The target is a protein-glutamate methylesterase/protein-glutamine glutaminase, possibly a single domain of the full enzyme. The site is a largely helical surface that also takes in a short strand and neighbouring loops.

Target sequence: MAEANIMIVEDEVLFAKDLKDLLESWGYTVPALVSTGEEAIEKAGEMKPDLVLMDIVLKGGMDGIESADLIRTRFKIPVVYLTAYADDETVQRAKITEPYGYVLKPLEERDLHVTLEIALYMYAKYGVRTKEN

Starting sequence of the 94-residue minibinder: NKFSELRKVFFSGSSEKRREYVEFIIKKVKSLSEDEQEEFKFLRKIFFQVYISHPNISEEELADILKFARDNEDFPSSDKIIDILIKLWKILKQ

Folding the sequences together gives this model.
């Protein structure tokens, strides 16, 4: 089981707290819960999480796809999308950003857990995030 | 149905690839034991998620990810199902 810092970007407060509790029950650390794409970029730059779990549809001016692309390109942090919509134009836009995974709502815990584990594994082994520690 | 939606995204715009996928699945599913069918359903979902997220991934990288996922879920350490999915990948990438 990977030990990782995962930032959650979700504008539904109770759902975000449920996600945090779930991820922590699997051994992840959730250092931040944010609700907008702009806030997500700021916090990702400050905290440098290992992965961002991003709702595609966010309230405000910047959607999750725009935010994820900036987080990926500026900070080289992998993004896993959380979405209610699998086959609309939003999913097609998300596909172009080459995310490390998708999780569909309503959420199945097994699907989320496995998707996060695979994303962290792929990033650690094949991604660009490197650290000579 | 989450799997049906992922499969629709995977086959967007290609009825030939869908036909080849269906023929391959029908042939292979008939020969699988109940335990093998359960592993196949699990790894097939991972296969489609990887294909959508990383369509240009190498066969070696795909096999590595499928082995990681299999082992993470405590399925038997046989490569039988993974080998089937790698063959499917080759068919779909032609």
């Amino acid at each position: 089981m990977a030990e990782a810092n995962i930032m959650i970007v979700e504008d539904e407060v109770l759902f975000a707290k449920d996600l945090k509790d779930l991820l922590e029950s699997w051994g992840y650390t959730v250092p931040a819960l944010v609700s907008t794409g702009e806030e997500a970029i700021e916090k990702a730059g400050e905290m440098k999480p290992d992965l961002v779990l991003m709702d595609i549809v966010l309230k405000g001016g910047m959607d999750g796809i725009e935010s994820a692309d900036l987080i990926r390109t500026r900070f080289k942090i992998p993004v896993v999308y959380l979405t209610a919509y699998a086959d609309d134009e939003t999913v097609q836009r998300a596909k172009i950003t080459e995310p490390y995974g998708y999780v569909l709502k309503p959420l199945e815990e097994r699907d989320l857990h496995v998707t996060l584990e695979i994303a962290l594994y792929m990033y650690a082994k094949y991604g660009v995030r490197t650290k000579e520690n | 149905n989450k799997f049906s939606e992922l499969r629709k995204v995977f086959f967007s715009g290609s009825s030939e690839k869908r036909r080849e996928y269906v023929e391959f699945i029908i042939k292979k599913v008939k020969s699988l034991s109940e335990d093998e069918q359960e592993e196949f359903k699990f790894l097939r979902k991972i296969f489609f998620q990887v294909y959508i997220s990383h369509p240009n991934i190498s066969e070696e990288e795909l096999a590595d990810i499928l082995k990681f996922a299999r082992d993470n879920e405590d399925f038997p350490s046989s490569d039988k199902i993974i080998d089937i999915l790698i063959k499917l990948w080759k068919i779909l990438k032609q």

All structures and binding outcomes described here come from computed models of the complex, not from measurement. Mutations are always in the binder. Each variant is built on and compared with the reference, the best design so far, which changes only when a variant improves on it.

## Variant 1: F42L

By the model's reckoning, the F42L variant is about as good a binder as the reference. Phe42, in the binder's third helix, rests against target Arg110 and Val114, whereas the smaller leucine only grazes Arg110. The aromatic ring appears dispensable, but the mutation is not kept.

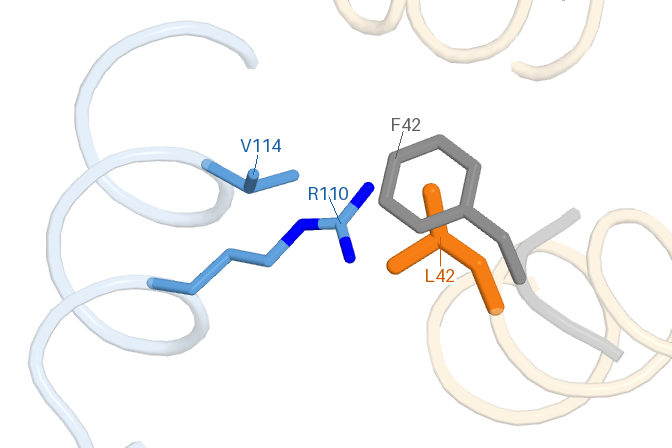
F42L beside target Arg110 and Val114, with the old side chain gray, the new one orange and target residues blue. Each close-up shows one of several predicted models, with close polar atoms joined by dashes; only those that persist from model to model count as bonds in the text.

## Variant 2: F42L and D64Y

With F42L and D64Y, predicted affinity falls. The model cannot place this variant reliably. In the reference, Asp64 of the fourth helix hydrogen-bonds to target Tyr121 and Tyr126 and forms a salt bridge with Lys125. Since F42L alone is tolerated, the likely cause is a bulky, neutral tyrosine replacing this carboxylate.

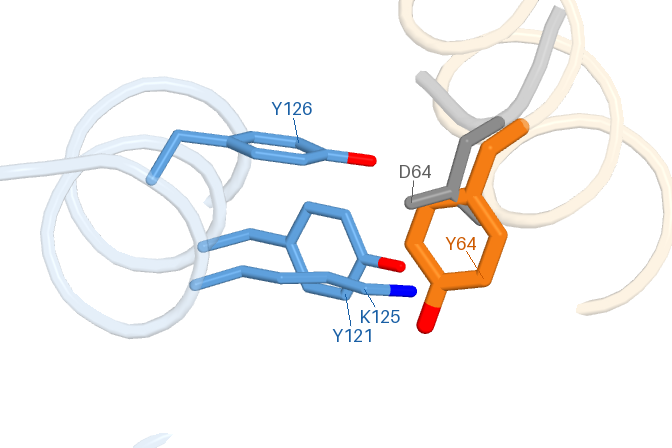
D64Y laid onto the earlier design's pose, with target Tyr121, Lys125 and Tyr126.

## Variant 3: H54F and F68K

The variant carrying H54F and F68K is predicted to bind less tightly. In the reference, the binder's loop residue His54 contacts target Tyr100 and Met122, and its fourth-helix Phe68 covers Glu117, Ile118 and Tyr121. No dependable binding mode emerges, and the effects of losing a polar ring and adding a charge cannot be separated.

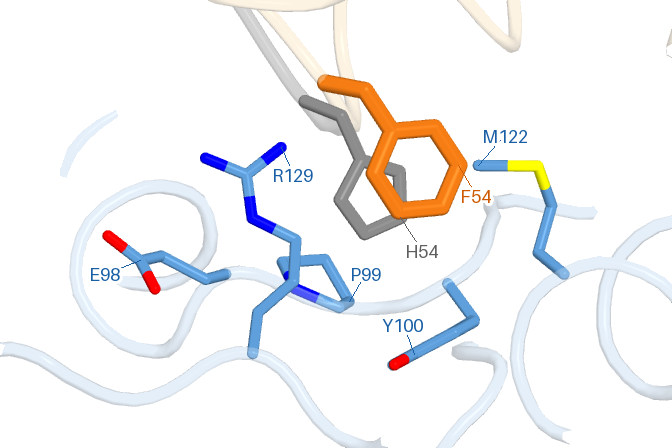
H54F with target Glu98, Pro99, Tyr100, Met122 and Arg129.

## Variant 4: I65L

The model rates the I65L variant a weaker binder. Ile65, in the fourth helix, lies against target Met122, but the leucine variant has no well-defined placement. The two side chains are isomers, which suggests that shape matters here as well as hydrophobicity.

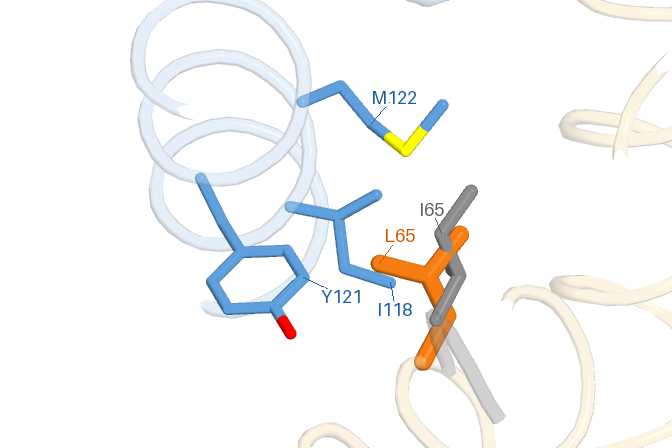
I65L with target Ile118, Tyr121 and Met122.

## Variant 5: E5A and E73D

When E5A and E73D are introduced, computed affinity holds steady. First-helix Glu5 contacts target Ala86, while alanine only brushes Ala86 and Asp88. In the loop after the fourth helix, Asp73 preserves the salt bridge from Glu73 to target Arg110. Neither glutamate seems to need its full length.

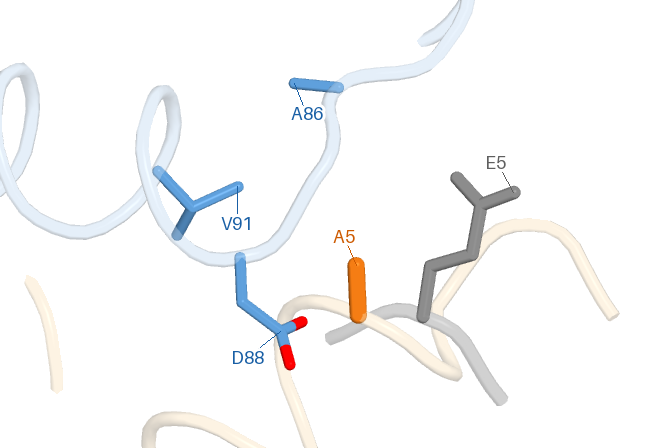
E5A, with the old binder laid onto the new pose, beside target Ala86, Asp88 and Val91.

## Variant 6: I57Y

The I57Y variant is expected to bind more tightly. Ile57, in the loop between the third and fourth helices, hardly reaches target Met122, whereas tyrosine lies against Met122, Tyr126 and Arg129. The larger ring plausibly covers surface that was left unused. Nearby, binder His54 gains a hydrogen bond to the backbone of target Pro99. This variant becomes the reference.

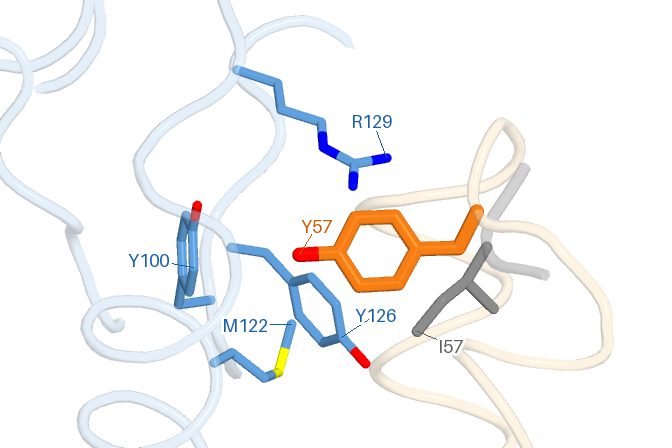
I57Y with target Tyr100, Met122, Tyr126 and Arg129.

## Variant 7: K2E and S53F

In the model, the variant with K2E and S53F is a stronger binder. First-helix Lys2 hydrogen-bonds to the backbone of target Leu104 and Pro106, while glutamate makes no lasting contact. In the third helix, Phe53 gives up serine's hydrogen bond to target Pro99 but spreads across Lys95, Pro99 and Tyr102. This broader nonpolar contact is a plausible source of the gain, although neither mutation is tested alone. Both enter the reference.

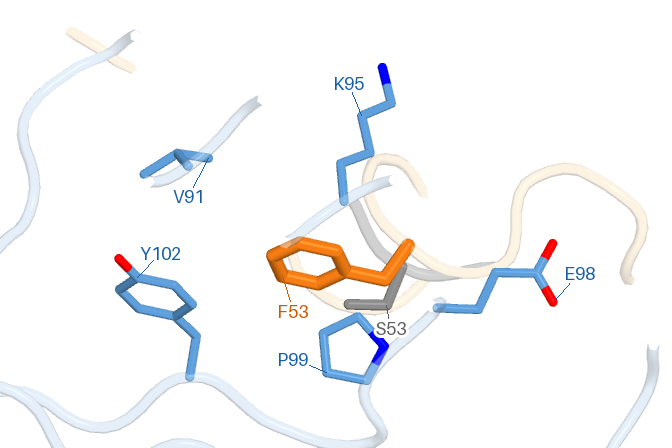
S53F with target Val91, Lys95, Glu98, Pro99 and Tyr102.

## Variant 8: I52Y

After I52Y, predicted affinity stays about level. Third-helix Ile52 touches target Lys95, and tyrosine adds contact with Val91 and a hydrogen bond to Gln92. The contacts do not explain why these additions bring no benefit, and the mutation is not kept.

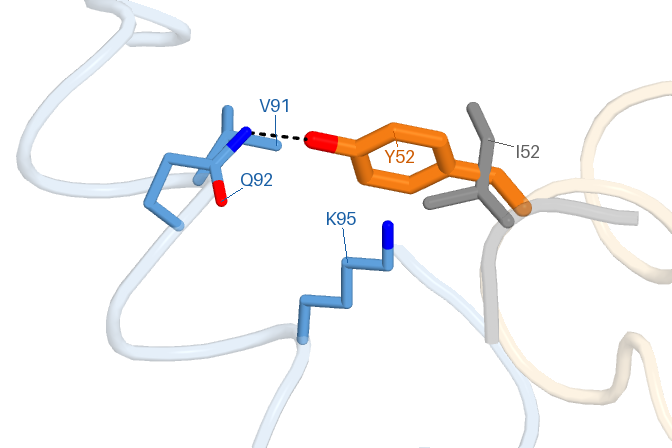
I52Y with target Val91, Gln92 and Lys95.

## Variant 9: F53M and E73K

The variant combining F53M and E73K is predicted to bind far less tightly. Met53 retains target Pro99 and Tyr102 but loses the ring's contact with Lys95. Lys73 replaces the salt bridge to target Arg110 with a positive charge close to that arginine. Reduced packing and charge repulsion may both contribute.

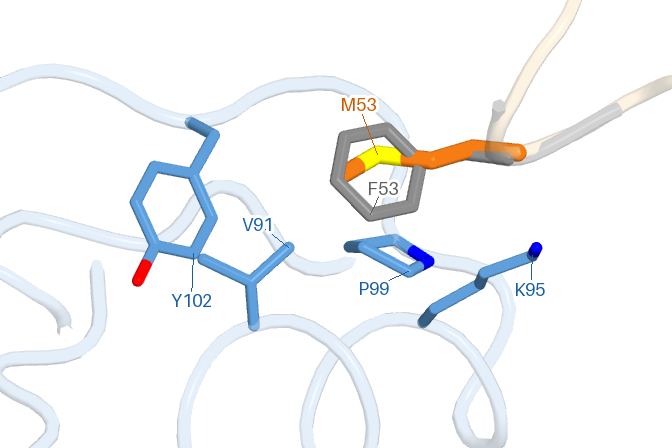
F53M with target Val91, Lys95, Pro99 and Tyr102.

## Variant 10: E61D and F68N

The model makes the variant with E61D and F68N a much weaker binder. In the fourth helix, Asp61 keeps glutamate's contact with target Tyr126 and its salt bridge to Arg129. Asn68 still touches target Tyr121 but loses Ile118, and binder Tyr57 parts from target Arg129. A small amide may be a poor substitute for the ring at 68, though the shorter acid could share responsibility.

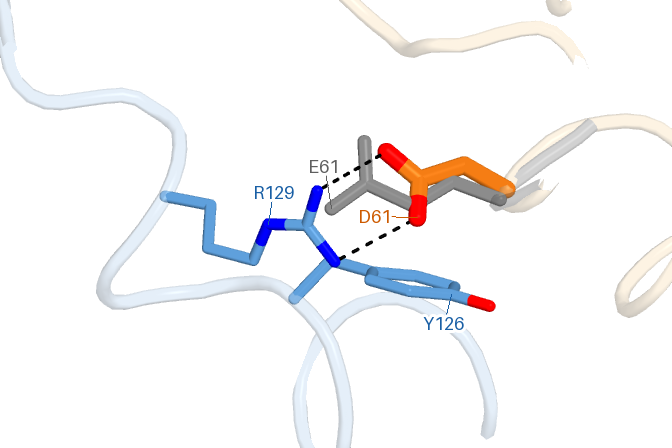
E61D with target Tyr126 and Arg129.

## Variant 11: F53S and E61K

With F53S and E61K, modelled affinity drops. The restored Ser53 touches target Glu98 and Pro99 but leaves Lys95 and Tyr102. Lys61 stays against target Tyr126 but cannot pair with Arg129, and binder Tyr57 also loses that arginine. The result is consistent with a preference for a ring at 53, an acid at 61, or both.

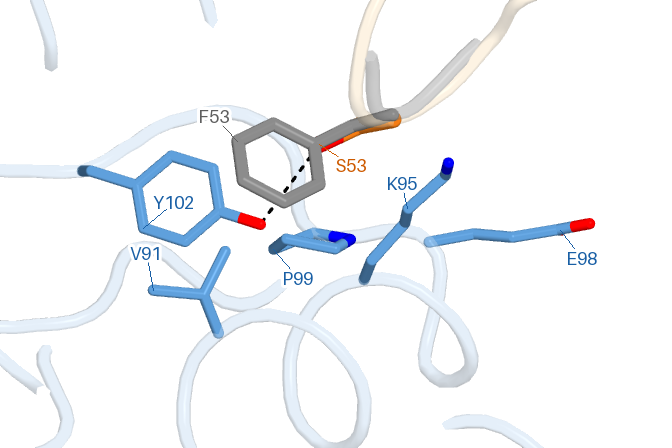
F53S with target Val91, Lys95, Glu98, Pro99 and Tyr102.

## Variant 12: I46Q and F68H

The variant bearing I46Q and F68H is expected to bind about as tightly as the reference. Third-helix Gln46 maintains isoleucine's contact with target Ile118. His68, like asparagine earlier, keeps target Tyr121 and loses Ile118, so that loss alone is unlikely to explain variant 10. A flat aromatic ring may be what position 68 needs.

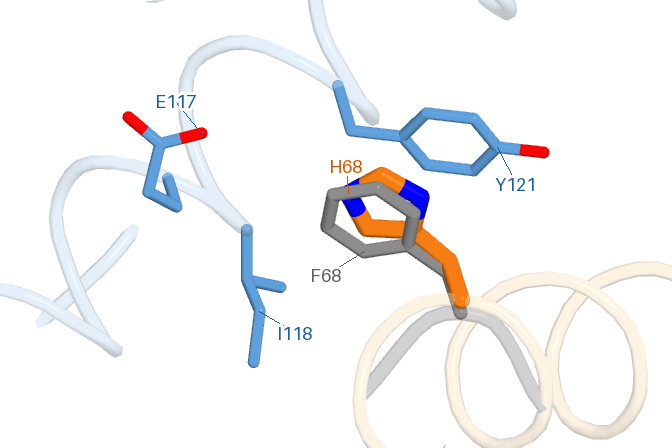
F68H with target Glu117, Ile118 and Tyr121.

## Variant 13: K45Q

As modelled, the K45Q variant matches the reference as a binder. In this background, third-helix Lys45 makes only marginal contact with target Asp111, as does glutamine. Removing a charge that is scarcely engaged apparently costs little. Lysine is retained.

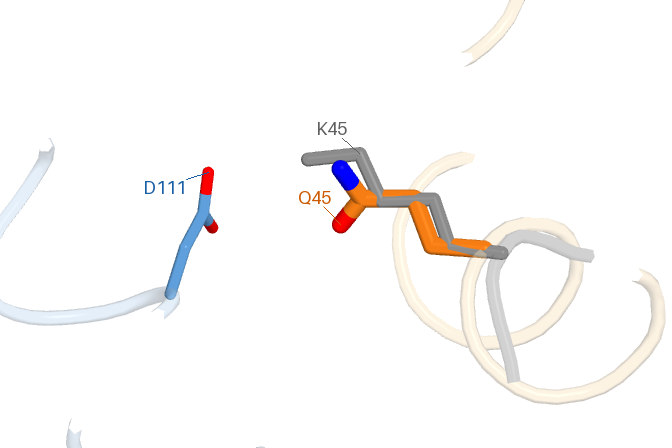
K45Q with target Asp111.

## Variant 14: F42L and E73V

When F42L is paired with E73V, predicted affinity rises. Both positions stay against target Val114, although Val73 gives up the salt bridge to Arg110. Elsewhere, binder Lys45 gains a salt bridge to target Glu108, and binder Asn72 meets target Glu117. Valine may suit the nonpolar Val114 better than glutamate does. F42L is neutral in the starting design, but neither mutation is isolated in this background. Both are carried into the reference.

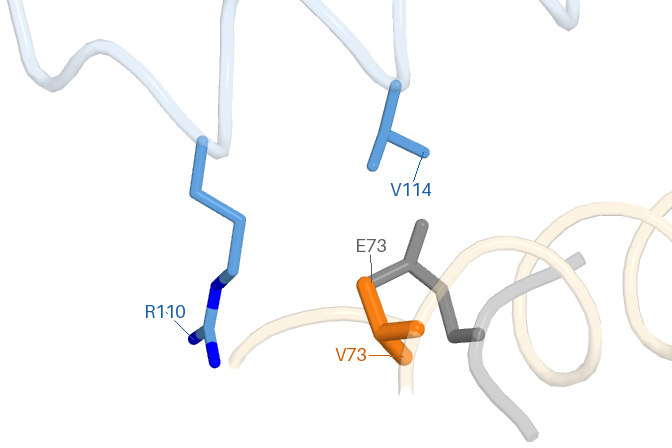
E73V with target Arg110 and Val114.

## Variant 15: I65K

The I65K variant is predicted to bind much less tightly. Ile65 contacts target Met122 and Tyr126, whereas lysine lies against Ile118 and Met122, bringing a charge to a hydrophobic patch. Binder His54 also loses target Met122, and binder Tyr57 loses target Tyr126. Together with I65L, this suggests that isoleucine's particular fit supports the surrounding contacts.

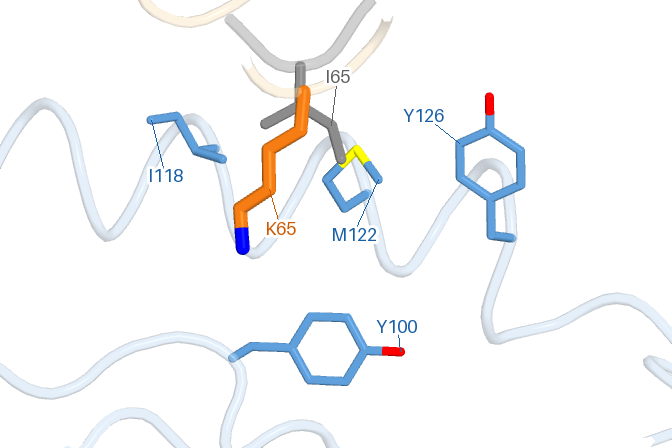
I65K with target Tyr100, Ile118, Met122 and Tyr126.

## Variant 16: K45S and H54F

By the model's estimate, the variant with K45S and H54F is a weaker binder. Lys45 now forms salt bridges with target Glu108 and Asp111, and serine keeps neither. Phe54 still contacts target Tyr100 and Met122 but lacks histidine's hydrogen bond to the Pro99 backbone. Either polar loss could account for the decline.

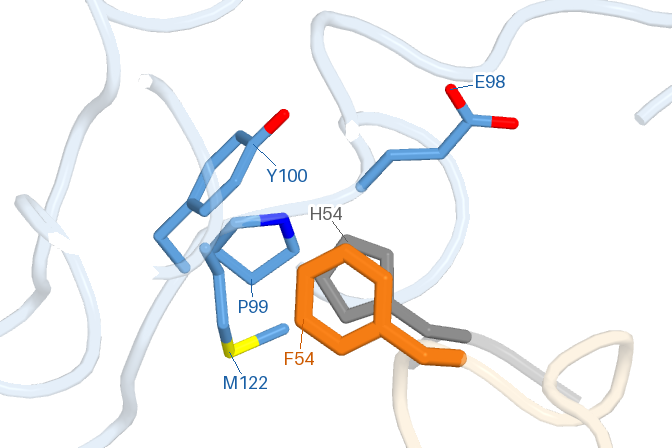
H54F with target Glu98, Pro99, Tyr100 and Met122.

## Variant 17: V50I and H54I

With V50I and H54I, computed affinity falls sharply. Third-helix Val50 only skims target Met122, while isoleucine reaches both Ile118 and Met122. Ile54 touches target Pro99 and Tyr100 but loses Glu98, Met122 and the backbone hydrogen bond. Binder Ile46 also shifts from target Ile118 to Val114, so crowding at 50 may compound the losses at 54.

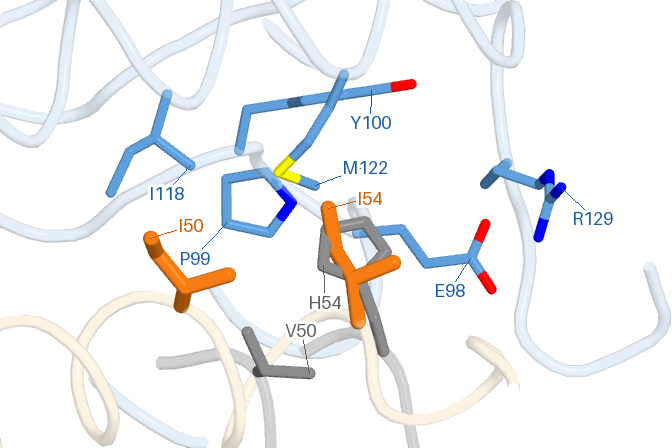
H54I and V50I with target Glu98, Pro99, Tyr100, Ile118, Met122 and Arg129.

## Variant 18: Q49T and H54L

The variant carrying Q49T and H54L is expected to bind less tightly. Third-helix Gln49 lies against target Gly101, which the shorter threonine hardly reaches. Leu54 preserves contact with target Glu98, Tyr100 and Met122, but not the hydrogen bond to Pro99. The pattern suggests that nonpolar packing cannot replace histidine, although every substitution at 54 comes with a second mutation.

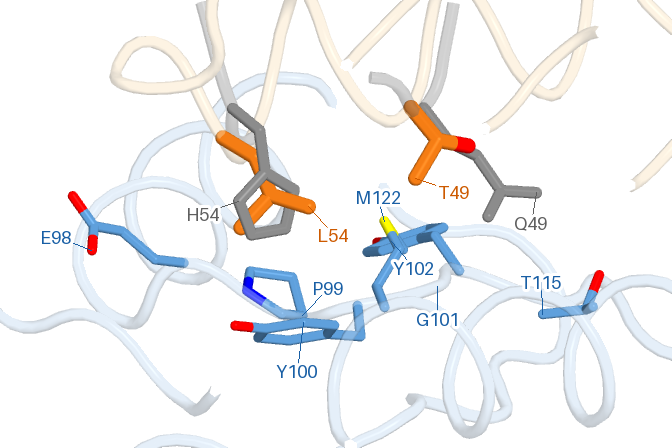
H54L and Q49T with target Glu98, Pro99, Tyr100, Gly101, Tyr102, Thr115 and Met122.

## Variant 19: Y57L and F68M

The model finds the variant with Y57L and F68M a weaker binder. Leu57 loses target Tyr126 and only grazes Met122, much like the original isoleucine, and the salt bridge from binder Glu61 to target Arg129 disappears. Met68 keeps phenylalanine's contacts with target Glu117, Ile118 and Tyr121. Loss of the tyrosine is the likelier cause, given variant 6, though the ring at 68 may also matter.

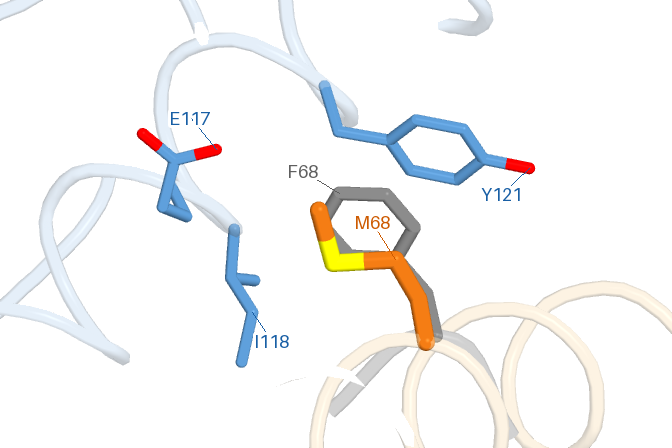
F68M with target Glu117, Ile118 and Tyr121.

## The resulting design

The best design overall is variant 14, which carries K2E, F42L, S53F, I57Y and E73V. It is predicted to bind far better than the starting design, and its interface is modelled with confidence.

Final sequence: NEFSELRKVFFSGSSEKRREYVEFIIKKVKSLSEDEQEEFKLLRKIFFQVYIFHPNYSEEELADILKFARDNVDFPSSDKIIDILIKLWKILKQ

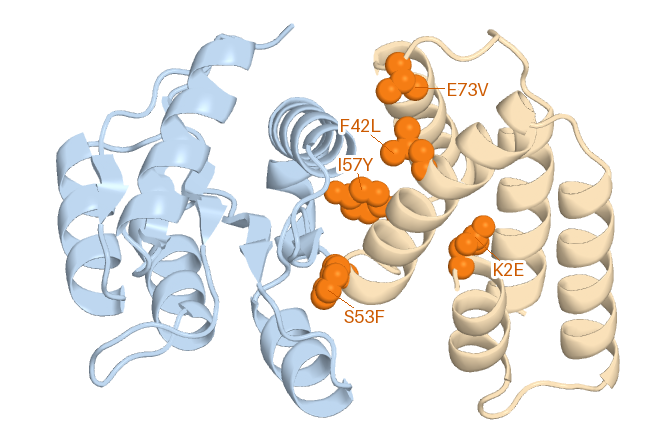
The whole final complex, with the target pale blue, the binder pale orange and side chains that differ from the start as orange spheres.

The predictions favor a binder whose third and fourth helices, with their adjoining loops, cover target Val114, Ile118, Tyr121, Met122 and Tyr126. The clearest preferences are for binder Tyr57, reaching Met122 and Tyr126, and for isoleucine at 65 beside it. Paired mutations also point to phenylalanine at 53, over target Lys95, Pro99 and Tyr102, and an aromatic ring at 68, against target Tyr121. Binder Leu42 and Val73 suit the edge around target Val114.

Polar groups are favored where they have specific partners. Binder His54 hydrogen-bonds to the backbone of target Pro99, and binder Asp64 engages target Tyr121, Lys125 and Tyr126. Binder Glu61 pairs with target Arg129, and binder Lys45 with target Glu108 and Asp111.

The predictions argue against leucine or lysine at binder position 65 and tyrosine at 64. Less directly, they disfavor nonpolar replacements for His54, loss of the rings at 53, 57 and 68, and lysine at 61 or 73, where it faces a target arginine.